Designing a minibinder against a bacterial translation protein

The target is a protein of the bacterial translational machinery, possibly a single domain of it. Its binding site spans a helical face and a neighboring strand and loop.

Target sequence: MRTNVGLWIDHRKAIVVAVTEKGEEIKEIISEVEKQPRRSGDSPLKGTYESHQVPADDSLQRTFTGELNVYYDAVIAYIRDAESILIFGPGEAKEELKERLEKNNLGSRVVGIEIVDKMTNNQISAKTRQYFAKSR

Starting binder, 72 residues: QEDFLEVIRDEIRAFRRFIRTVKDPEKRARLERYFNLFLRFARRSRDDGDSPELARSLFEAFVDSAREALEQ

This is the structural model for those sequences.
């Protein structure tokens, strides 16, 4: 079955709209990745910023990046068979997902990447249908 | 008929045992977090009625992510 996908993505969720000859399906994938550590008080309040870096910062960042990659790989598992993929979203997740797709040899499936603000599920569905209507 | 997670049951068990063998506590803790995330995705997929074949794809993708994390 031929499937074209439009997806809205940020670090908290992905909304996947799959369009086929038989219709349209929508899927929500919640990242469950905690926002970067809320230790905003981990700042260089320790007085000597130049030589005293908080060691946990590198570890927390590594953990966060790894959790995002688990999330992106889960998204990719859902869209892996799509013939064409349109990615849109407000922040860095859309580019990070595209890089992840490229690593999985699926980069040629990406037909567009667009900056958008928050969208409702209905808006995401409409954008997807409109984009792929000509290829139908 | 066949449970969605049953397709990868032995692999899930093996990975759980593998985590216990990781000496570095920091890497072990990260793997536990990644594994718990994967399990949530897999359970959500089961509850949504997704194809059992997706379970294998999710697990294979997770293993790649976990291997990458161990390499730093």
């Amino acid at each position: 079955m031929r499937t074209n996908v439009g997806l809205w993505i940020d670090h908290r969720k992905a909304i996947v709209v799959a369009v086929t000859e038989k219709g349209e399906e929508i899927k929500e994938i919640i990242s469950e990745v905690e926002k970067q550590p809320r230790r905003s008080g981990d700042s260089p309040l320790k007085g000597t910023y130049e030589s005293h870096q908080v060691p946990a910062d590198d570890s927390l960042q590594r953990t966060f990046t790894g959790e995002l990659n688990v999330y992106y790989d889960a998204v990719i598992a859902y869209i892996r068979d799509a013939e064409s993929i349109l990615i849109f979203g407000p922040g860095e997740a859309k580019e990070e997902l595209k890089e992840r797709l490229e690593k999985n040899n699926l980069g040629s499936r990406v037909v567009g990447i667009e900056i958008v603000d928050k969208m409702t599920n209905n808006q995401i569905s409409a954008k997807t249908r409109q984009y792929f209507a000509k290829s139908r | 008929q066949e449970d969605f997670l049953e397709v990868i049951r032995d692999e899930i068990r093996a990975f759980r045992r593998f985590i216990r063998t990781v000496k570095d506590p920091e890497k072990r803790a990260r793997l536990e977090r990644y594994f718990n995330l994967f399990l949530r995705f897999a359970r959500r997929s089961r509850d949504d009625g997704d194809s059992p074949e997706l379970a294998r794809s999710l697990f294979e993708a997770f293993v790649d992510s976990a291997r990458e994390a161990l390499e730093q």

The site centers on target Gly66, Val70 and Ala74, with charged residues around them. The binder meets it mainly with its second and third helices. All structures and changes in binding described here are computational predictions, not experimental observations. Each design adds mutations to the best design so far and is compared with it.

Problem: What does Arg33Tyr + Asp48Glu, in helix 2, do to the starting binder?

Solution: Predicted binding is greatly reduced. Originally, Arg33 rests against target Thr63 and Asp48 forms a salt bridge with target Lys27. The variant cannot be placed reliably, so its contacts offer no explanation.

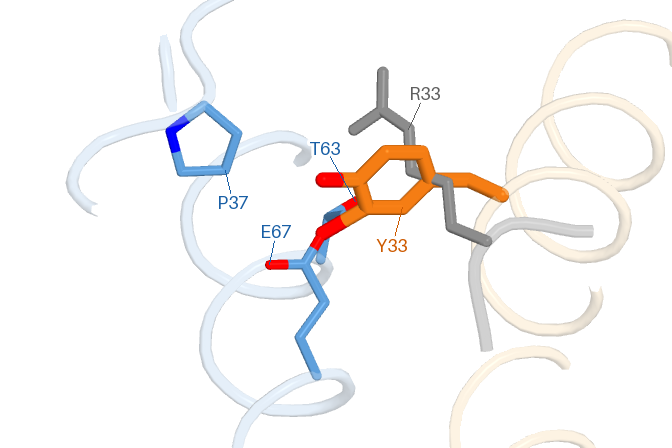
Arg33Tyr, with the old side chain gray, the new one orange, and target Pro37, Thr63 and Glu67 blue. Only one of the repeated predictions is pictured each time, with dashes for its possible hydrogen bonds; the text goes by what most predictions agree on, which may be fewer bonds.

Problem: How does Ser45Ile + Ala61Lys, one mutation in each contacting helix, fare?

Solution: The calculation strongly disfavors it. In the starting design, Ser45 hydrogen-bonds to target Tyr78 and Ala61 lies against target Asp73. Isoleucine has no hydroxyl, and both replacements may be too bulky, though the variant's placement is uncertain.

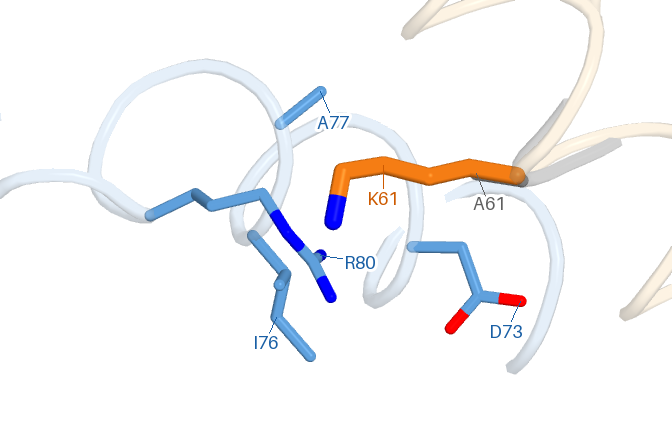
Ala61Lys, overlaid on the earlier design's pose, with target Asp73, Ile76, Ala77 and Arg80.

Problem: What follows from Glu26Arg + Tyr34Leu in helix 2?

Solution: This design is predicted to bind more weakly. Arg26 keeps a hydrogen bond to target Ser59 but loses glutamate's salt bridge with target Arg62. Leu34 still covers target Gly66, Glu67 and Val70, without tyrosine's contact with Thr63 or hydrogen bond to the Arg62 backbone. A looser hold on that arginine may be the cost.

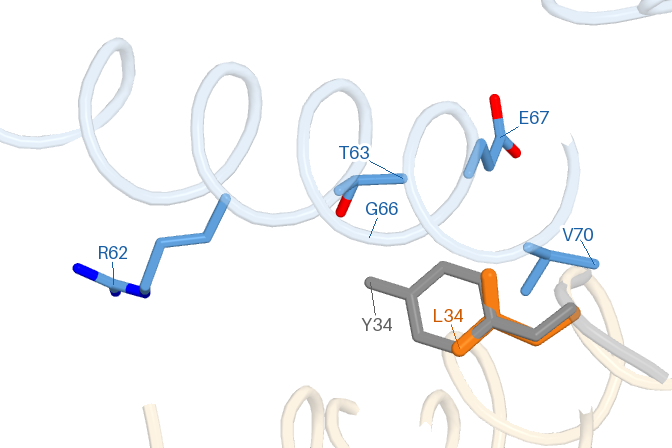
Tyr34Leu with target Arg62, Thr63, Gly66, Glu67 and Val70.

Problem: What about Glu26Ser + Arg30Lys, one helical turn apart?

Solution: The result is expected to be a weaker binder. The short Ser26 gives up target Ser59 and Arg62. Lys30 loses arginine's packing against target Arg62 and Thr63 while leaving a positive charge nearby. Binder Tyr34 also loses its hydrogen bond to the target backbone.

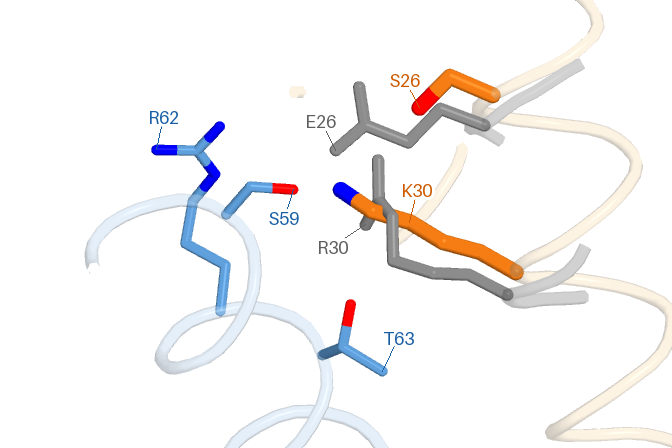
Glu26Ser + Arg30Lys with target Ser59, Arg62 and Thr63.

Problem: How does Tyr34Met + Arg44Gln, both in helix 2, compare?

Solution: Predicted binding is improved, and this becomes the best design so far. Flexible, nonpolar Met34 covers target Gly66, Glu67 and Val70. Gln44 trades arginine's contact with target Ile30 for a hydrogen bond to the backbone of target Glu28, and binder Phe62 now reaches target Val70. Tyrosine's hydrogen bond appears dispensable, but either mutation could supply the gain.

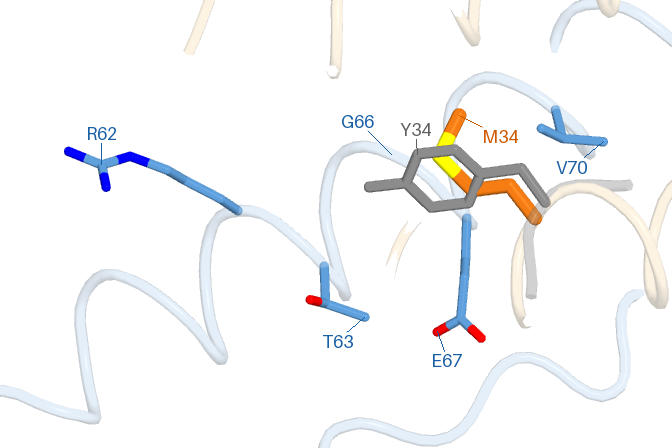
Tyr34Met with target Arg62, Thr63, Gly66, Glu67 and Val70.

Problem: What happens with Arg30Ile + Asp64Asn, in helices 2 and 3?

Solution: The design is predicted to bind more tightly, and both mutations are carried forward. Ile30 gives up a hydrogen bond to target Thr63 but still nestles against it and target Arg62, now without a like charge. Binder Glu26 recovers its salt bridge to that arginine. Relieved repulsion is a plausible cause, although Asn64, which grazes target Arg100 where aspartate had no lasting contact, may contribute.

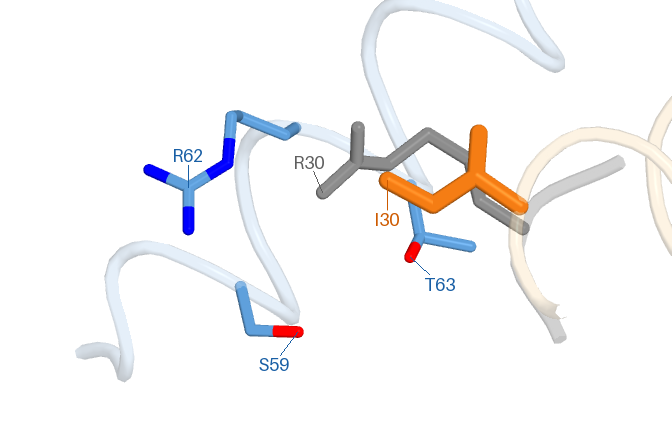
Arg30Ile with target Ser59, Arg62 and Thr63.

Problem: What is the effect of Arg33Asp + Phe62Val, again in both helices?

Solution: It is expected to be a much weaker binder. In the best design so far, Arg33 forms a salt bridge with target Glu67, and aspartate turns that pairing into a meeting of like charges. The smaller Val62 only skims target Val70, which phenylalanine presses against. Both losses could matter.

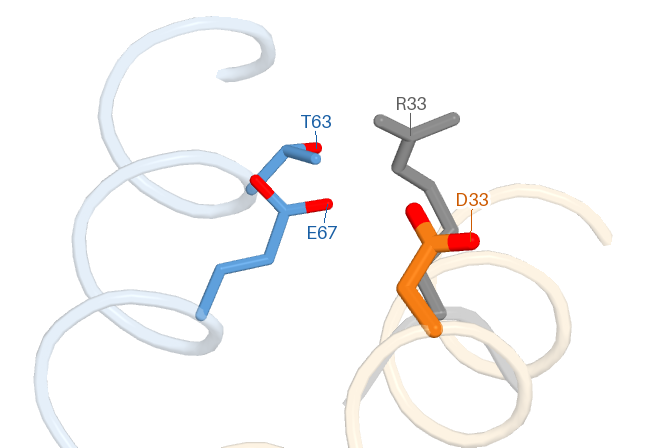
Arg33Asp with target Thr63 and Glu67.

Problem: How does Glu26Gln + Ile30Gly, early in helix 2, turn out?

Solution: Predicted binding is reduced. Neutral Gln26 cannot form the salt bridge with target Arg62. Gly30 has no side chain to lay against that arginine or target Thr63, and may also destabilize the helix.

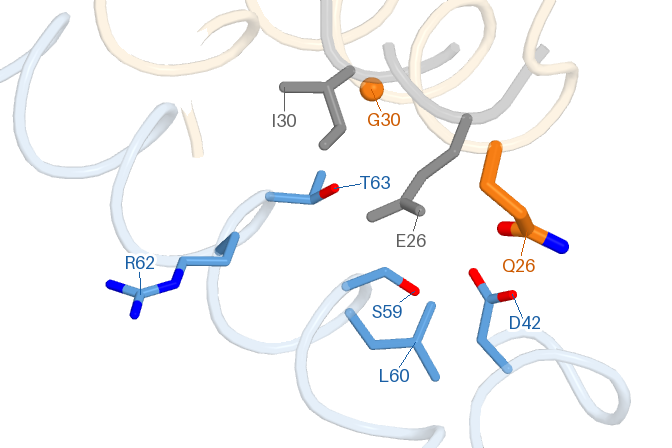
Glu26Gln + Ile30Gly with target Ser59, Leu60, Arg62 and Thr63.

Problem: What does Arg33His + Leu37Val do in the middle of helix 2?

Solution: The pair is predicted to be roughly neutral and is not kept. His33 loses the salt bridge but lies against target Thr63 and Glu67, while Val37 preserves leucine's contacts with target Glu67 and Val70. A new hydrogen bond from binder Arg40 to the backbone of target Glu32 may help compensate.

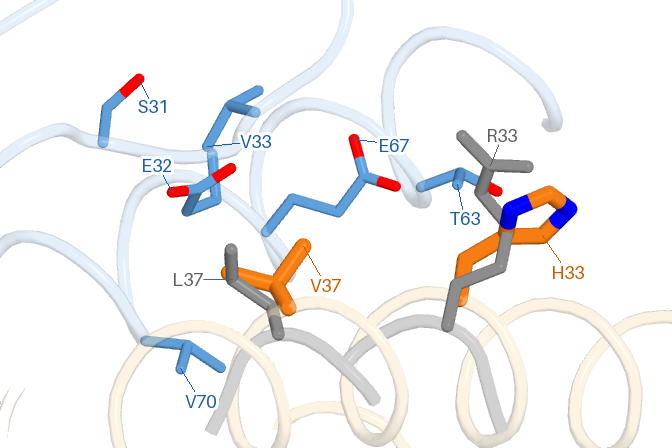
Arg33His + Leu37Val with target Glu32, Thr63, Glu67 and Val70.

Problem: Where does Glu26Tyr + Met34Gln lead?

Solution: The calculation disfavors it. Tyr26 loses the salt bridge to target Arg62 and only brushes the surface. Polar Gln34 keeps methionine's contact with target Val70 but leaves target Gly66. Binder Ile30 also loses its packing, suggesting that this end of the helix sits less snugly.

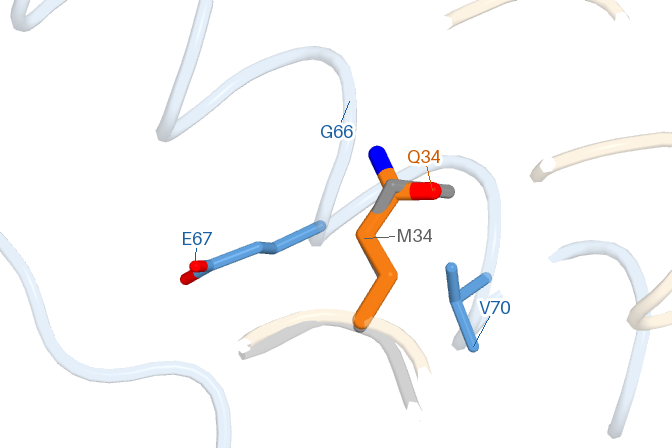
Met34Gln with target Gly66, Glu67 and Val70.

Problem: What comes of Asp50Asn + Glu68Lys, in a loop and helix 3?

Solution: The pair is predicted to be deleterious. Asn50 loses aspartate's salt bridge with target Lys27. Lys68 loses glutamate's bridges with target Arg100 and Lys103 and brings a positive charge near the latter. These basic patches probably prefer acidic partners.

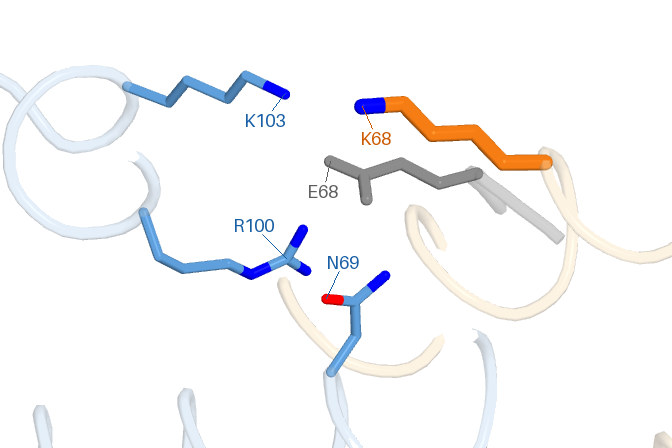
Glu68Lys with target Asn69, Arg100 and Lys103.

Problem: How does Phe38Leu + Arg40Lys in helix 2 fare?

Solution: Predicted binding is essentially unchanged, so the best design so far stands. Either side chain at position 38 hardly reaches target Val70, and Lys40 maintains arginine's salt bridge with target Glu32.

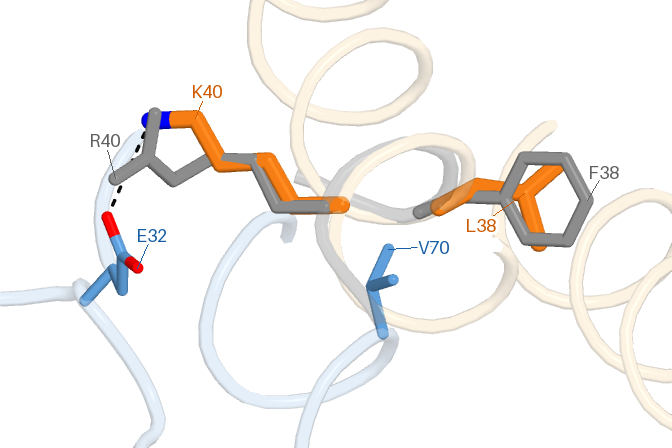
Phe38Leu + Arg40Lys with target Glu32 and Val70.

Problem: What does Ser65Lys + Glu68Arg do in helix 3?

Solution: This design is predicted to bind far more weakly. Before mutation, Ser65 hydrogen-bonds to target Asp73 and Arg100, and Glu68 pairs with target Arg100 and Lys103. Two long, positive side chains may crowd and repel this patch, but there is no dependable model of the complex to show it.

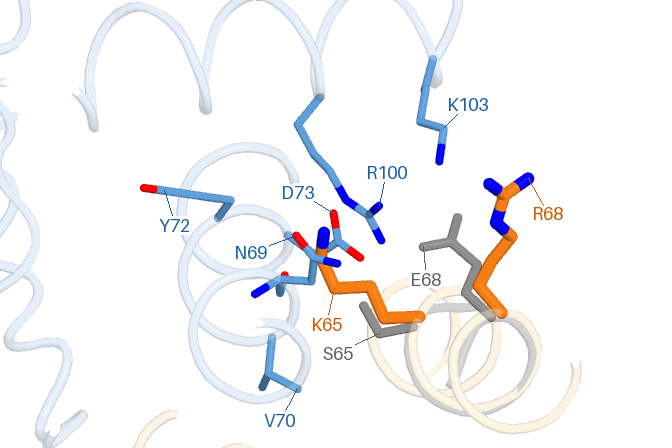
Ser65Lys + Glu68Arg, overlaid on the earlier design's pose, with target Asn69, Asp73, Arg100 and Lys103.

Problem: What is the outcome of Glu26Gln + Ile30Thr?

Solution: A weaker binder is expected. Gln26 stays against target Ser59, and Thr30 adds a hydrogen bond to target Thr63. However, both the salt bridge and isoleucine's packing with target Arg62 disappear, and the new bond apparently cannot replace them.

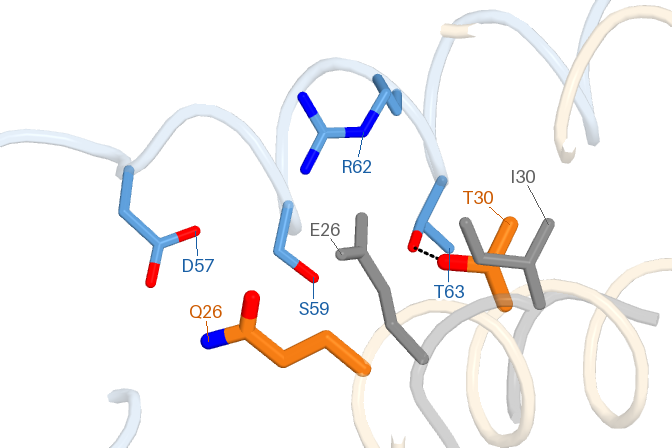
Glu26Gln + Ile30Thr with target Asp57, Ser59, Arg62 and Thr63.

Problem: How does Phe41His + Gln44Glu, late in helix 2, compare?

Solution: Predicted binding stays about the same, and neither mutation is kept. Phe41 touches target Ile29, Ser31, Val70, Tyr71 and Ala74. Of these, His41 retains Ser31 and Ala74, and its hydrogen bond to the Ser31 backbone may offset the lost packing. Neither Gln44 nor Glu44 holds a lasting contact in this comparison.

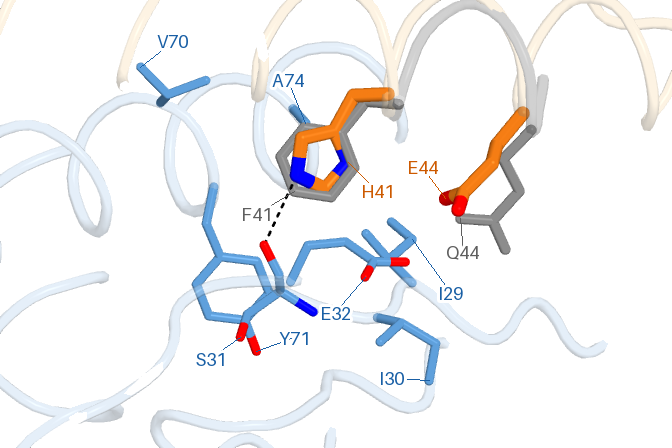
Phe41His + Gln44Glu with target Ile29, Ser31, Val70, Tyr71 and Ala74.

Problem: What happens with Phe41Ile + Leu54Met, in helices 2 and 3?

Solution: The calculation favors this design, and both mutations are kept. Of phenylalanine's partners, Ile41 retains only target Ala74, while Met54 lies against target Ala77 and Tyr78 as leucine does. Binder Arg40 and Gln44 gain hydrogen bonds to the backbone of target Ser31 and Ile30, respectively. A smaller residue 41 may let the helix settle against the strand, but the two mutations' effects cannot be separated.

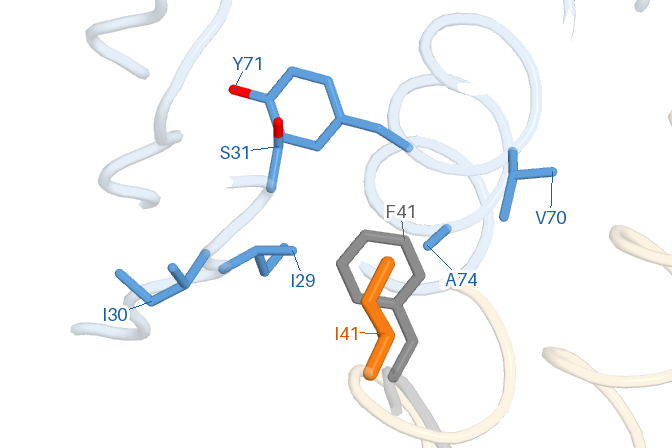
Phe41Ile with target Ile29, Ile30, Ser31, Val70, Tyr71 and Ala74.

The best design overall carries Arg30Ile + Tyr34Met + Phe41Ile + Arg44Gln + Leu54Met + Asp64Asn and is predicted to bind far more tightly than the starting binder, with a confidently modelled interface.

Final sequence: QEDFLEVIRDEIRAFRRFIRTVKDPEKRAILERMFNLFLRIARQSRDDGDSPEMARSLFEAFVNSAREALEQ

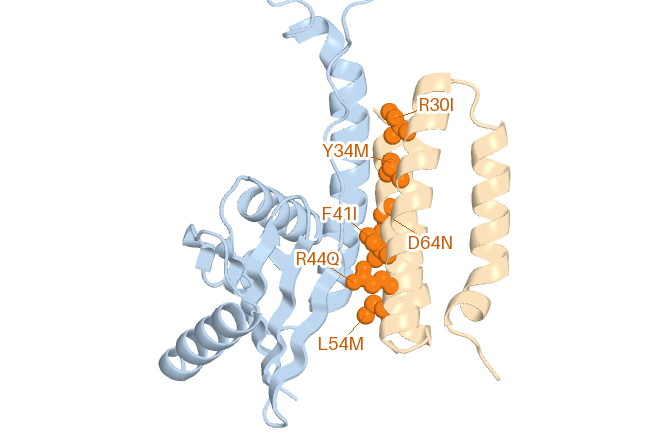
The final complex, with the target pale blue, the binder pale orange and side chains that differ from the start as orange spheres.

The predictions favor a nonpolar center. Binder Met34, Leu37 and Phe62 gather around target Val70, while binder Ile41, Met54 and Leu58 cover target Ala74, Ala77 and Tyr78. Aromatic rings are not needed at binder positions 34 and 41, and position 30 appears to suit an uncharged side chain large enough to lean on target Arg62.

Around that center, they favor complementary charges: binder Glu26 for target Arg62, Asp48 and Asp50 for target Lys27, Glu68 for target Arg100 and Lys103, and arginine or lysine at 40 for target Glu32. Binder Gln44 supplies hydrogen bonds to the target's strand, and the small Ser45 and Ser65 supply them to target Tyr78 and Asp73.

The calculation disfavors designs that replace binder Glu26, make position 68 positive, put aspartate or tyrosine at 33, or add bulk at 45, 61 and 65. Because every mutation comes paired with another, these preferences for single positions remain inferences.